Target: Molybdenum cofactor biosynthesis protein, from Bacteria: MNTLEIEWRHLEKDGSTCIRCTDTGQALNEVVAKLAEECRPHGWEIKYKETKLTEEDITESNMILFNGVPIESVIPEAKASESHCESCCEITGEPTTSCRTLEIKDQLYEGIPASIVREAICELAQCCK
Starting binder, a nanobody: QVQLVESGGGLVQTGDSLRLSCAASGRTFSIYSMGWFRQAPGKERELVAAINLDGSTTYYADFAKGRFTISRDNAKNMLYLRMSSLKPEDTAVYYCAAAVGLTIPEDPSRYHYWGQGTQVTVSS

This is the structural model for those sequences.
């Protein structure tokens, strides 16, 4: 049985997280649930965990790792970037907080969409049609 | 996903050197830890050498230390094994293997993708 462990690292304070993390979390929940069922007959187990970060680790917020490898390393022409995050400022109490984005071919994603997460899993695991 | 093809095997004499190559095809070679394994007739497949994603960390089985060198070229999607001071005991099919992730596995069952192998025969 091959294992793909997906880790989502995200800022959380007092039960709240930023908008981009909320969007990414929803995409992950949708894709992981579906692919875990689809992949098991092909000998792939999808494991998923969340790692809640404090503001000390904000530069790692909204990071998705596949067996420790970040999503921007899996998706062609992808790279990590940053943008101003108003909802992160509200959580940290700091007016100039920037958080991670994913940039692909000059398109910027603050919340990582389900389609990109699916593409990454399908590149790494032999369980997509 | 990655497809692996080994080359460079053959028949050599004791004391010779040989360089194996493994060509990777697919979208992203640089996200795989890579290993060379070998299997002699009637024996289990065993790790020879392994290398992490960027080549900063290598591992060698005891029989390979000082004689074999693993390397990778991520720009060319190539993995290499330079073998020197070859002995008849090195006769085996050599396999290239890839594992998703940062940690170099020693156990063959933790490698996700495999080549078909290249035969190395060392005569006395």
Everything below about structure or binding is a computer's estimate, resting on how well a structure prediction model rated each interface, and none of it has been measured.

Q: The starting design is the first parent, and its residues are numbered straight along the chain. Val100 sits in CDR3, where its backbone hydrogen-bonds to the target's Asn67 and its side chain rests against the target's Asn67 and Leu124. The first round makes one substitution, valine 100 to threonine. What happens to binding?

A: The substitution is predicted to diminish binding, so the parent stays as it was. The model doesn't settle on a reliable placement for Thr100, so its new contacts can't be read. A likely reason is polarity: threonine is close to valine in size, but it brings a hydroxyl to a spot beside a greasy leucine.

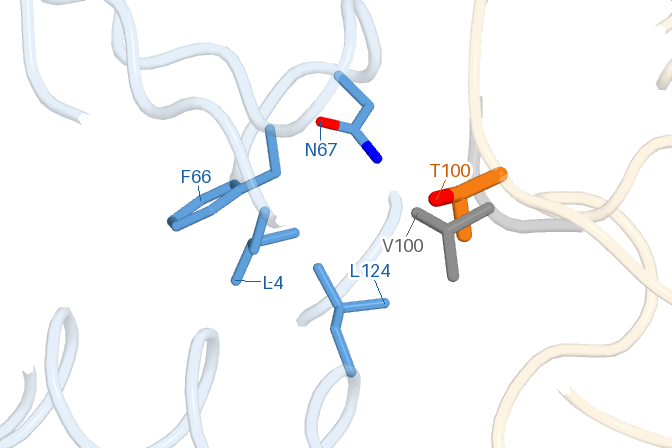
Valine 100 to threonine, with the old side chain in gray, the new one in orange and the target's Leu4, Phe66, Asn67 and Leu124 in blue, the variant being laid onto the earlier design's pose. Dashes in these pictures mark polar contacts in a single prediction; the text follows the consensus of the predictions, so the two can differ.

Q: Arg27 lies in CDR1. It forms salt bridges with the target's Glu119 and Glu123 and also lies against the target's Pro76 and Glu123. This round's substitution is arginine 27 to tyrosine. Does an aromatic side chain serve as well here?

A: Predicted affinity is lower, and the parent is kept. Again the modelled pose is too uncertain to list contacts for Tyr27. The probable cost is charge: tyrosine is neutral under ordinary conditions, so it can't replace arginine's salt bridges to two acidic residues.

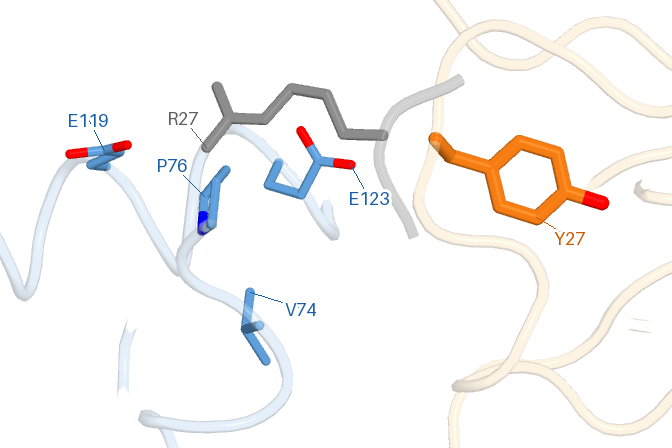
Arginine 27 to tyrosine, shown with the target's Val74, Pro76, Glu119 and Glu123.

Q: Back to CDR3 and Val100, still held by its backbone hydrogen bond to the target's Asn67 and resting against Asn67 and Leu124. Now the substitution is valine 100 to isoleucine, which adds a single carbon to the side chain. Is that enough to matter?

A: It is predicted to boost binding, and this variant becomes the new parent. Ile100 keeps the backbone hydrogen bond and the contacts with Asn67 and Leu124, and it now reaches the target's Leu4 and Trp44 too. Elsewhere, the binder's Tyr113 gains contact with Trp44. The extra carbon probably helps by covering more of the target's nonpolar surface.

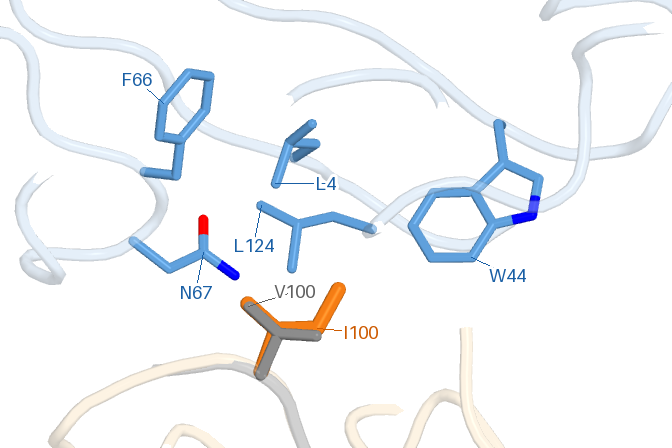
Valine 100 to isoleucine, shown with the target's Leu4, Trp44, Phe66, Asn67 and Leu124.

Q: Tyr113, near the end of CDR3, lies against the target's Trp44 and Gln126, and its side chain hydrogen-bonds to the backbone of the target's Leu124 and Gln126. The next substitution is tyrosine 113 to phenylalanine, which keeps the ring and removes only the hydroxyl. How much does that one group count for?

A: A great deal, by this estimate: predicted affinity is far lower, and the parent is unchanged. No dependable pose comes out for Phe113. Since phenylalanine differs from tyrosine only in lacking the hydroxyl, the likeliest loss is the side chain's hydrogen bonding to the target's backbone.

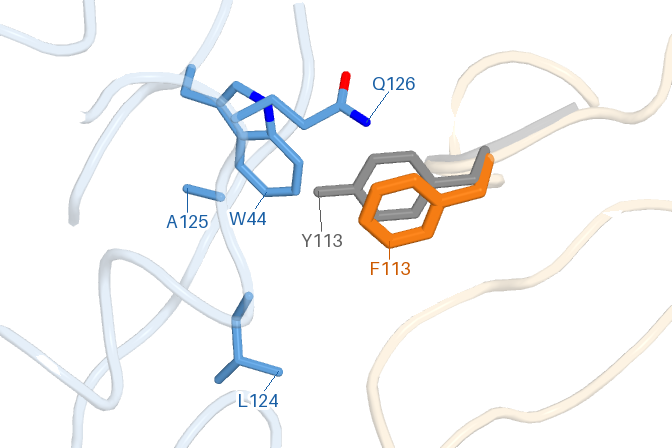
Tyrosine 113 to phenylalanine, shown with the target's Trp44, Leu124, Ala125 and Gln126.

Q: In the parent, Ile100 touches the target's Leu4, Trp44, Asn67 and Leu124, while its backbone bonds to Asn67. The substitution is isoleucine 100 to glutamine, a side chain of roughly similar reach that ends in a polar amide. Could it find a partner here?

A: The change is predicted to be very harmful, and the parent carries on. The model can't place Gln100 with any assurance, so whether it finds a partner is unknown. Putting a polar amide among leucines and a tryptophan is a plausible cause, in keeping with the weaker prediction for threonine at this position.

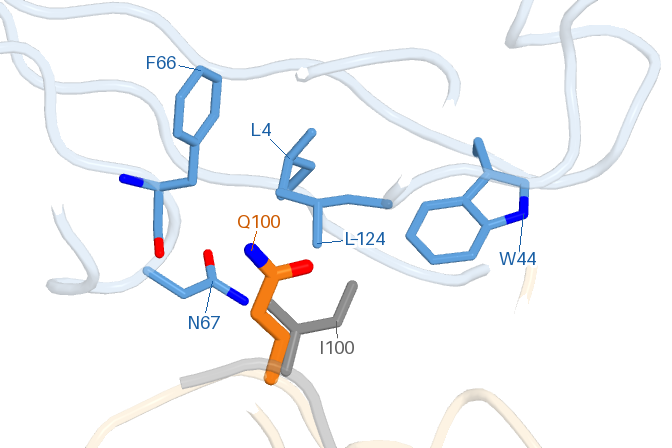
Isoleucine 100 to glutamine, shown with the target's Leu4, Trp44, Phe66, Asn67 and Leu124, the variant being laid onto the earlier design's pose.

Q: His112 is Tyr113's neighbor in CDR3. It sits against the target's Asn2 and Trp44, and its side chain hydrogen-bonds to the backbone of the target's Thr3. This round's substitution is histidine 112 to leucine. Would a purely greasy residue do better beside that tryptophan?

A: Binding is predicted to drop sharply, and the parent remains. Leu112 has no trustworthy modelled position. One likely factor is that leucine's side chain can't form hydrogen bonds, so the link to Thr3 has nothing to replace it.

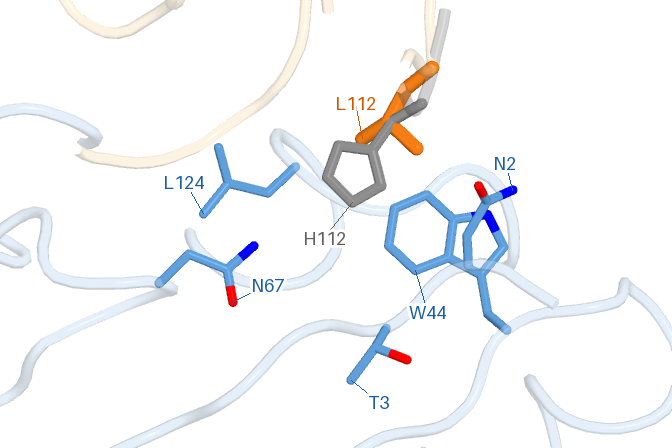
Histidine 112 to leucine, shown with the target's Asn2, Thr3, Trp44, Asn67 and Leu124.

Q: Ile100 comes up again, with its contacts to the target's Leu4, Trp44, Asn67 and Leu124 and its backbone hydrogen bond to Asn67. The substitution is isoleucine 100 to leucine. The two side chains have the same atoms and are equally greasy; only the branching differs. Are they interchangeable?

A: Not in this model, which gives a much lower predicted affinity, so isoleucine stays in the parent. Leu100 keeps the backbone bond and still meets Asn67 and Leu124, but it touches the target's Phe66 instead of Leu4 and Trp44. The binder's Tyr113 loses its contact with Trp44 as well. Greasiness is matched, so the difference probably lies in shape.

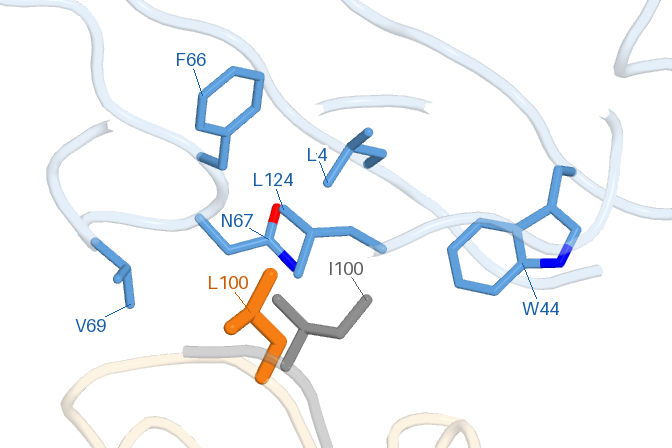
Isoleucine 100 to leucine, shown with the target's Leu4, Trp44, Phe66, Asn67, Val69 and Leu124.

Q: His112 still rests against the target's Asn2 and Trp44 and bonds through its side chain to the backbone of Thr3. Now the substitution is histidine 112 to tyrosine, which is aromatic and able to hydrogen-bond, but larger. Does it keep what histidine offers?

A: Predicted binding falls steeply, and the parent holds. The pose around Tyr112 is too unsure to interpret. Because tyrosine retains a ring and some hydrogen-bonding ability, those features alone don't seem to be enough; its greater bulk may be the trouble.

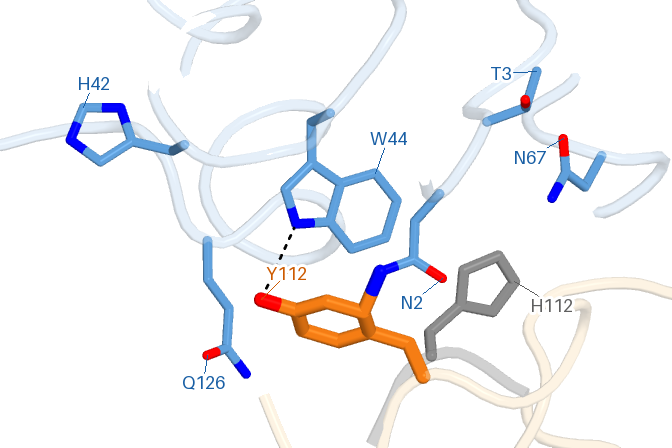
Histidine 112 to tyrosine, shown with the target's Asn2, Thr3, His42, Trp44, Asn67 and Gln126.

Q: At Tyr113, the parent has contacts with the target's Trp44 and Gln126 and side-chain hydrogen bonds to the backbone of Leu124 and Gln126. The substitution is tyrosine 113 to isoleucine, giving up both ring and hydroxyl for a compact greasy group. How does that fare?

A: It is predicted to be severely harmful, and the parent goes forward untouched. Where Ile113 would sit is not resolved with confidence. Like phenylalanine, isoleucine has no side-chain hydroxyl to bond with the target's backbone, which may be the shared weakness.

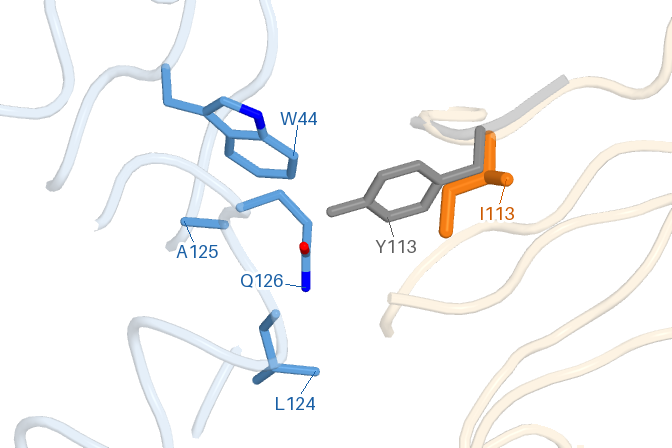
Tyrosine 113 to isoleucine, shown with the target's Trp44, Leu124, Ala125 and Gln126.

Q: The same Tyr113, with the same contacts to the target's Trp44 and Gln126 and the same side-chain bonds to the backbone of Leu124 and Gln126, now undergoes tyrosine 113 to valine. Does a still smaller greasy residue change the picture?

A: Predicted affinity is again far lower, with no change of parent. Val113 has no clear modelled placement either. Valine lacks the hydroxyl as well as the ring, so the same inference applies: this position seems to need a side chain that can hydrogen-bond.

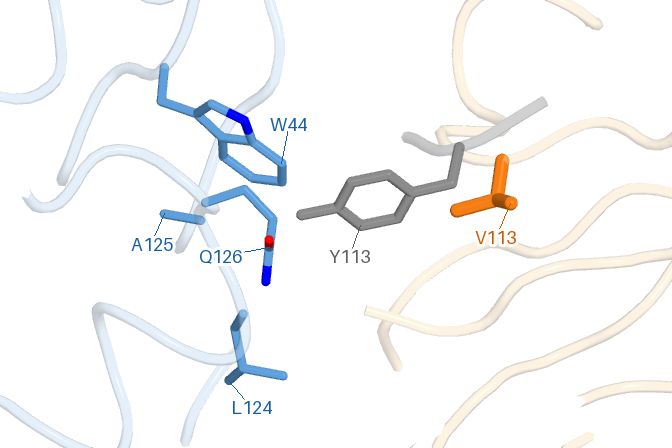
Tyrosine 113 to valine, shown with the target's Trp44, Leu124, Ala125 and Gln126.

Q: Attention moves to CDR1, where Ile31 lies against the target's Val69 and Ser73. The substitution is isoleucine 31 to valine, which trims one carbon. Is there a price for the smaller side chain?

A: On the contrary, it is predicted to be helpful, and the variant becomes the parent. Val31 meets the same two target residues, Val69 and Ser73. The only other listed change is a loss: a hydrogen bond from the backbone of the binder's Gln1 to the target's Glu123. These contacts don't explain the gain.

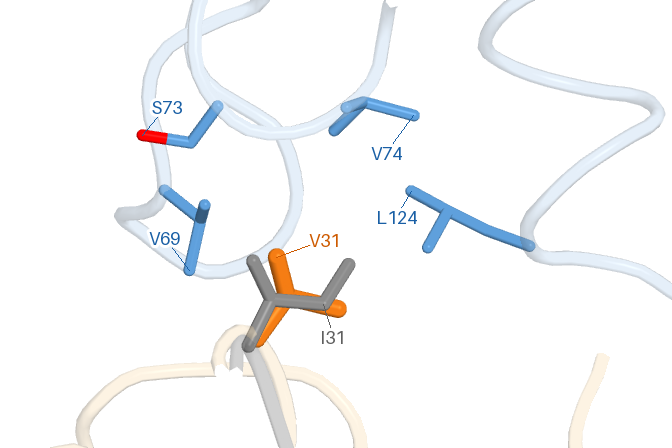
Isoleucine 31 to valine, shown with the target's Val69, Ser73, Val74 and Leu124.

Q: With Val31 in the parent, tyrosine 113 to isoleucine gets a second hearing. Tyr113 now touches the target's Trp44, and its side chain hydrogen-bonds to the backbone of Leu124. Does the new background make the substitution easier to bear?

A: It doesn't: binding is again predicted to be much weaker, and the parent keeps its tyrosine. This time the contacts can be read. Ile113 has only a glancing touch on the target's Gln126. The binder's Gln1 trades its mutual backbone pairing with Glu123 for a single backbone hydrogen bond to that residue and a side-chain one to Gln126. Losing tyrosine's hydrogen bond and its contact with Trp44 probably outweighs those gains.

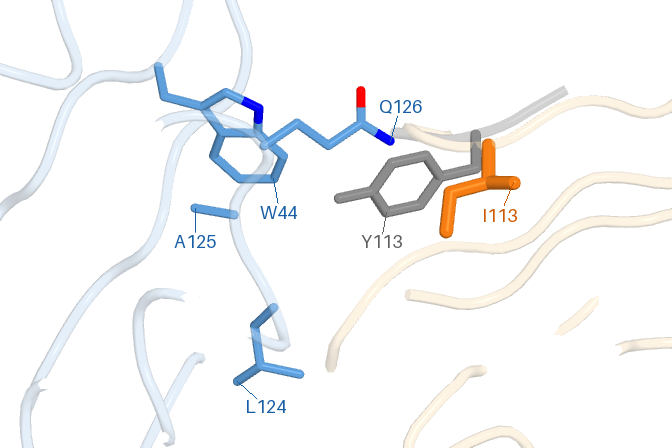
Tyrosine 113 to isoleucine in the parent with valine 31, shown with the target's Trp44, Leu124, Ala125 and Gln126.

Q: Gly101 follows Ile100 in CDR3 and makes only faint contact with the target's Asn67 and Val69. The substitution is glycine 101 to asparagine, which puts a polar side chain where there was none. Can it earn new contacts?

A: It is predicted to diminish binding, so glycine remains in the parent. Asn101 has the same faint contacts as before. Around it, the binder's Thr28 loses touch with the target's Val74, and Ile100 loses its side-chain contact with Asn67. The added bulk may disturb its neighbors while bringing nothing in return.

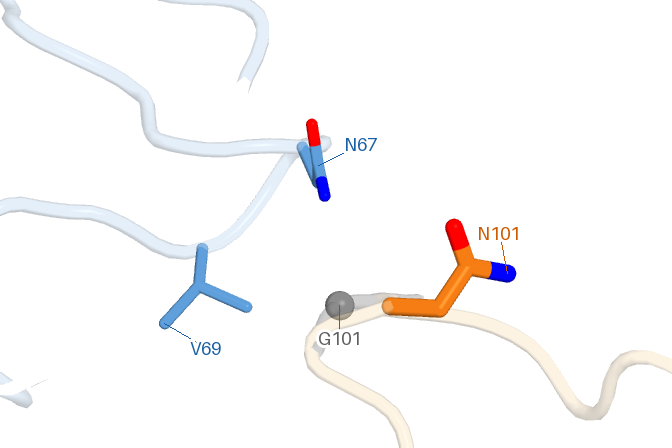
Glycine 101 to asparagine, shown with the target's Asn67 and Val69.

Q: Two substitutions arrive together in this round: arginine 27 to serine and isoleucine 100 to aspartate. Arg27 has its salt bridges with the target's Glu119 and Glu123 and lies against Pro76 and Glu123. Ile100 touches Leu4, Trp44, Asn67 and Leu124, with its backbone bonded to Asn67. What does the pair do?

A: Predicted affinity is drastically lower, and the parent survives. Neither new residue gets a convincing modelled position. The pair removes a positive charge near two glutamates and places a negative one among nonpolar residues, and either could hurt. This round can't divide the blame between them.

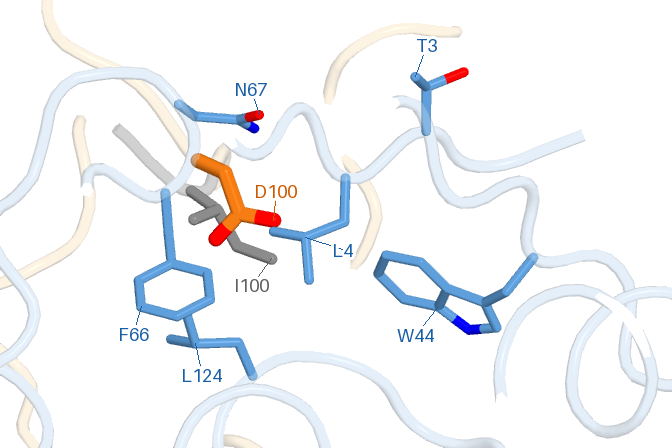
Isoleucine 100 to aspartate, one of the round's two substitutions, shown with the target's Thr3, Leu4, Trp44, Phe66, Asn67 and Leu124, the variant being laid onto the earlier design's pose.

Q: Isoleucine 100 to leucine returns, now in the parent with Val31. Ile100 has the same contacts as before, with the target's Leu4, Trp44, Asn67 and Leu124, plus the backbone bond to Asn67. Does leucine fit better this time?

A: Predicted affinity is lower once more, though the drop is less severe than in the earlier background, and isoleucine stays. Leu100 keeps Asn67 and Leu124 but loses Leu4, Trp44 and the backbone hydrogen bond. The binder's Tyr113 shifts from Trp44 to Gln126. As before, side-chain shape is the likely difference, since greasiness is equal.

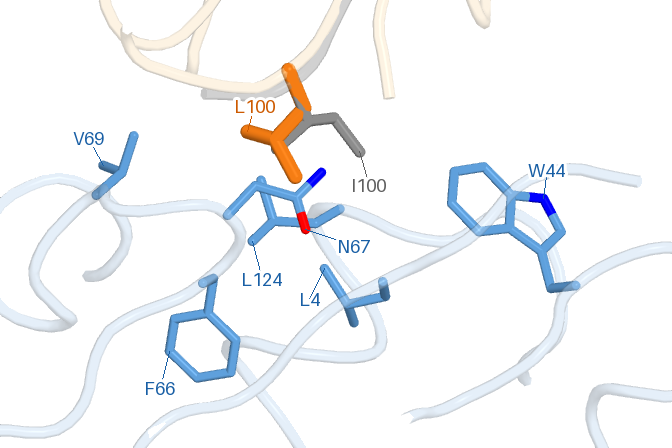
Isoleucine 100 to leucine in the parent with valine 31, shown with the target's Leu4, Trp44, Phe66, Asn67, Val69 and Leu124.

Q: Arg27, with its salt bridges to the target's Glu119 and Glu123 and its contact with Pro76 and Glu123, is now changed on its own: arginine 27 to lysine. The positive charge stays, on a different side chain. Is that sufficient?

A: The swap is predicted to be harmless, leaving affinity about the same, so the parent isn't replaced. Lys27 touches Pro76 and Glu123 only lightly, with no salt bridge listed, while the binder's Gln1 gains contact with the target's Ala125. Keeping a positive charge near the glutamates may be what makes lysine tolerable where tyrosine was not.

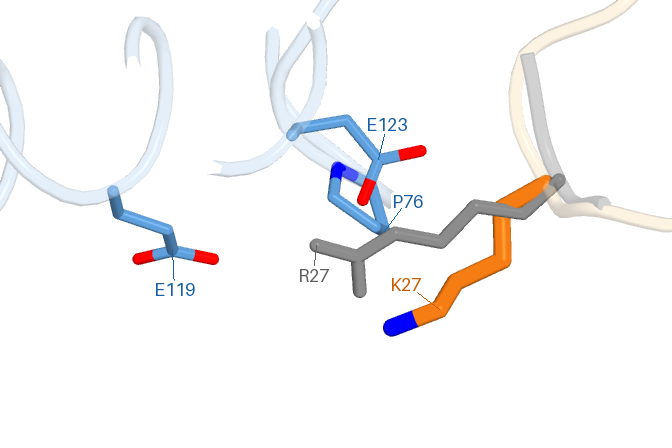
Arginine 27 to lysine, shown with the target's Pro76, Glu119 and Glu123.

Q: Ile100 meets the target's Leu4, Trp44, Asn67 and Leu124, and its backbone bonds to Asn67. One extra carbon helped here earlier, so what about a far larger nonpolar side chain? The substitution is isoleucine 100 to tryptophan.

A: This is predicted to be highly detrimental, and the parent keeps isoleucine. The model offers no firm pose for Trp100. Its size is the probable problem: a big double ring may simply not fit in a place that suits isoleucine.

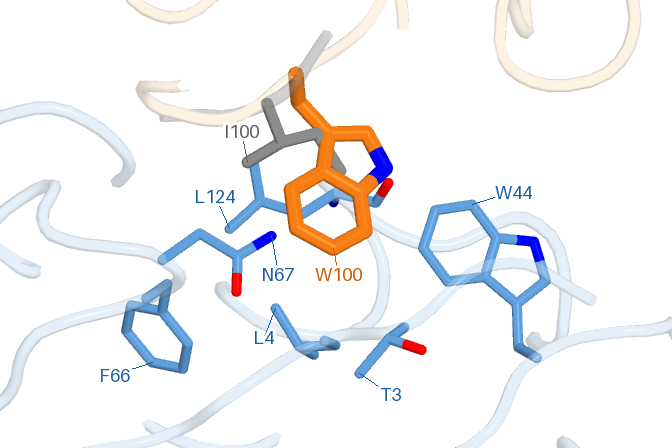
Isoleucine 100 to tryptophan, shown with the target's Thr3, Leu4, Trp44, Phe66, Asn67 and Leu124.

Q: Another pair comes next: threonine 28 to leucine and glutamate 106 to leucine. Thr28, in CDR1, touches the target's Val74 and Glu123 and hydrogen-bonds to Glu123 through its side chain. Glu106, in CDR3, has no lasting contact with the target. What do the two do together?

A: Together they are predicted to boost binding, and the variant becomes the parent. Leu28 still lies against Val74 and Glu123, without the hydrogen bond, and Leu106 has no steady contact either. Nearby, the binder's Gln1 gains a side-chain hydrogen bond to the backbone of Ala125 and contact with that residue, while Arg27 gains a side-chain bond to the backbone of Val74. Leucine 28 may suit Val74 because both are nonpolar, but the two substitutions were never separated, so neither can claim the credit.

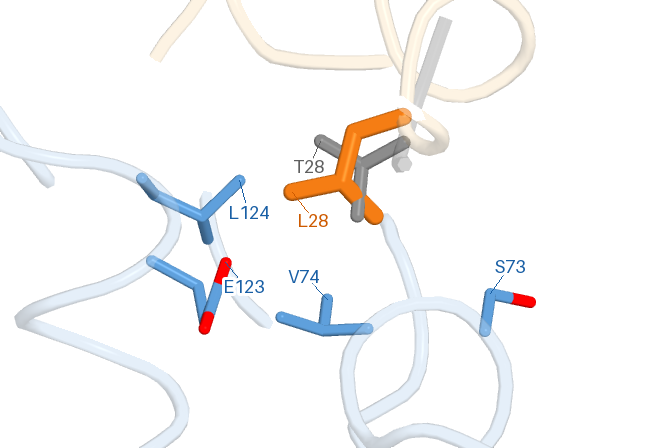
Threonine 28 to leucine, one of the round's two substitutions, shown with the target's Ser73, Val74, Glu123 and Leu124.

That last variant is the best design overall. It combines isoleucine 100, valine 31, leucine 28 and leucine 106, and its predicted affinity is far higher than that of the starting design.
Final binder: QVQLVESGGGLVQTGDSLRLSCAASGRLFSVYSMGWFRQAPGKERELVAAINLDGSTTYYADFAKGRFTISRDNAKNMLYLRMSSLKPEDTAVYYCAAAIGLTIPLDPSRYHYWGQGTQVTVSS

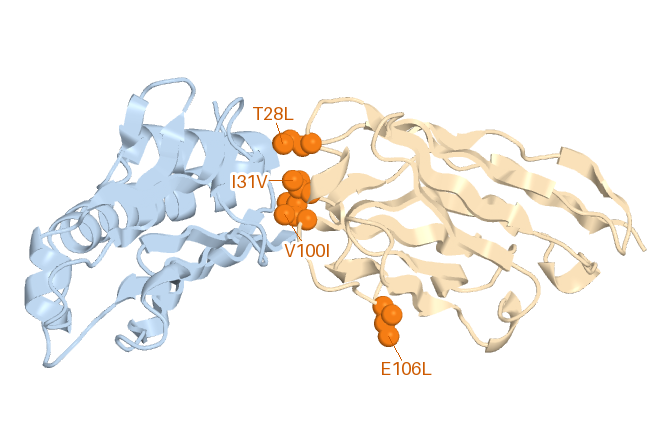
The whole final complex, with the target in pale blue, the binder in pale orange and the side chains that differ from the start as orange spheres.

What, then, does this target want from a binder? The predictions favor a CDR3 that sets a medium-sized, greasy side chain at position 100 against the target's Leu4, Trp44 and Leu124. Isoleucine is the best tried: valine and leucine are predicted to be weaker, as are polar threonine and glutamine and bulky tryptophan. Aspartate was tried only alongside another change, so its own effect is unknown.

Position 113 calls for tyrosine, whose side chain can touch Trp44 and hydrogen-bond to the target's backbone; phenylalanine, isoleucine and valine all fare far worse. Position 112 favors histidine over both leucine and tyrosine. At 101, glycine is preferred to asparagine, the only alternative tried.

In CDR1, position 27 should carry a positive charge facing the target's glutamates. Arginine and lysine are predicted to be about equal, and tyrosine is worse. Valine is favored over isoleucine at 31, for reasons the contacts don't show. Leucines at 28 and 106 are favored as a pair only. Gln1 and Leu102 also contact the target in the final model, but neither was varied, so how much they matter remains open.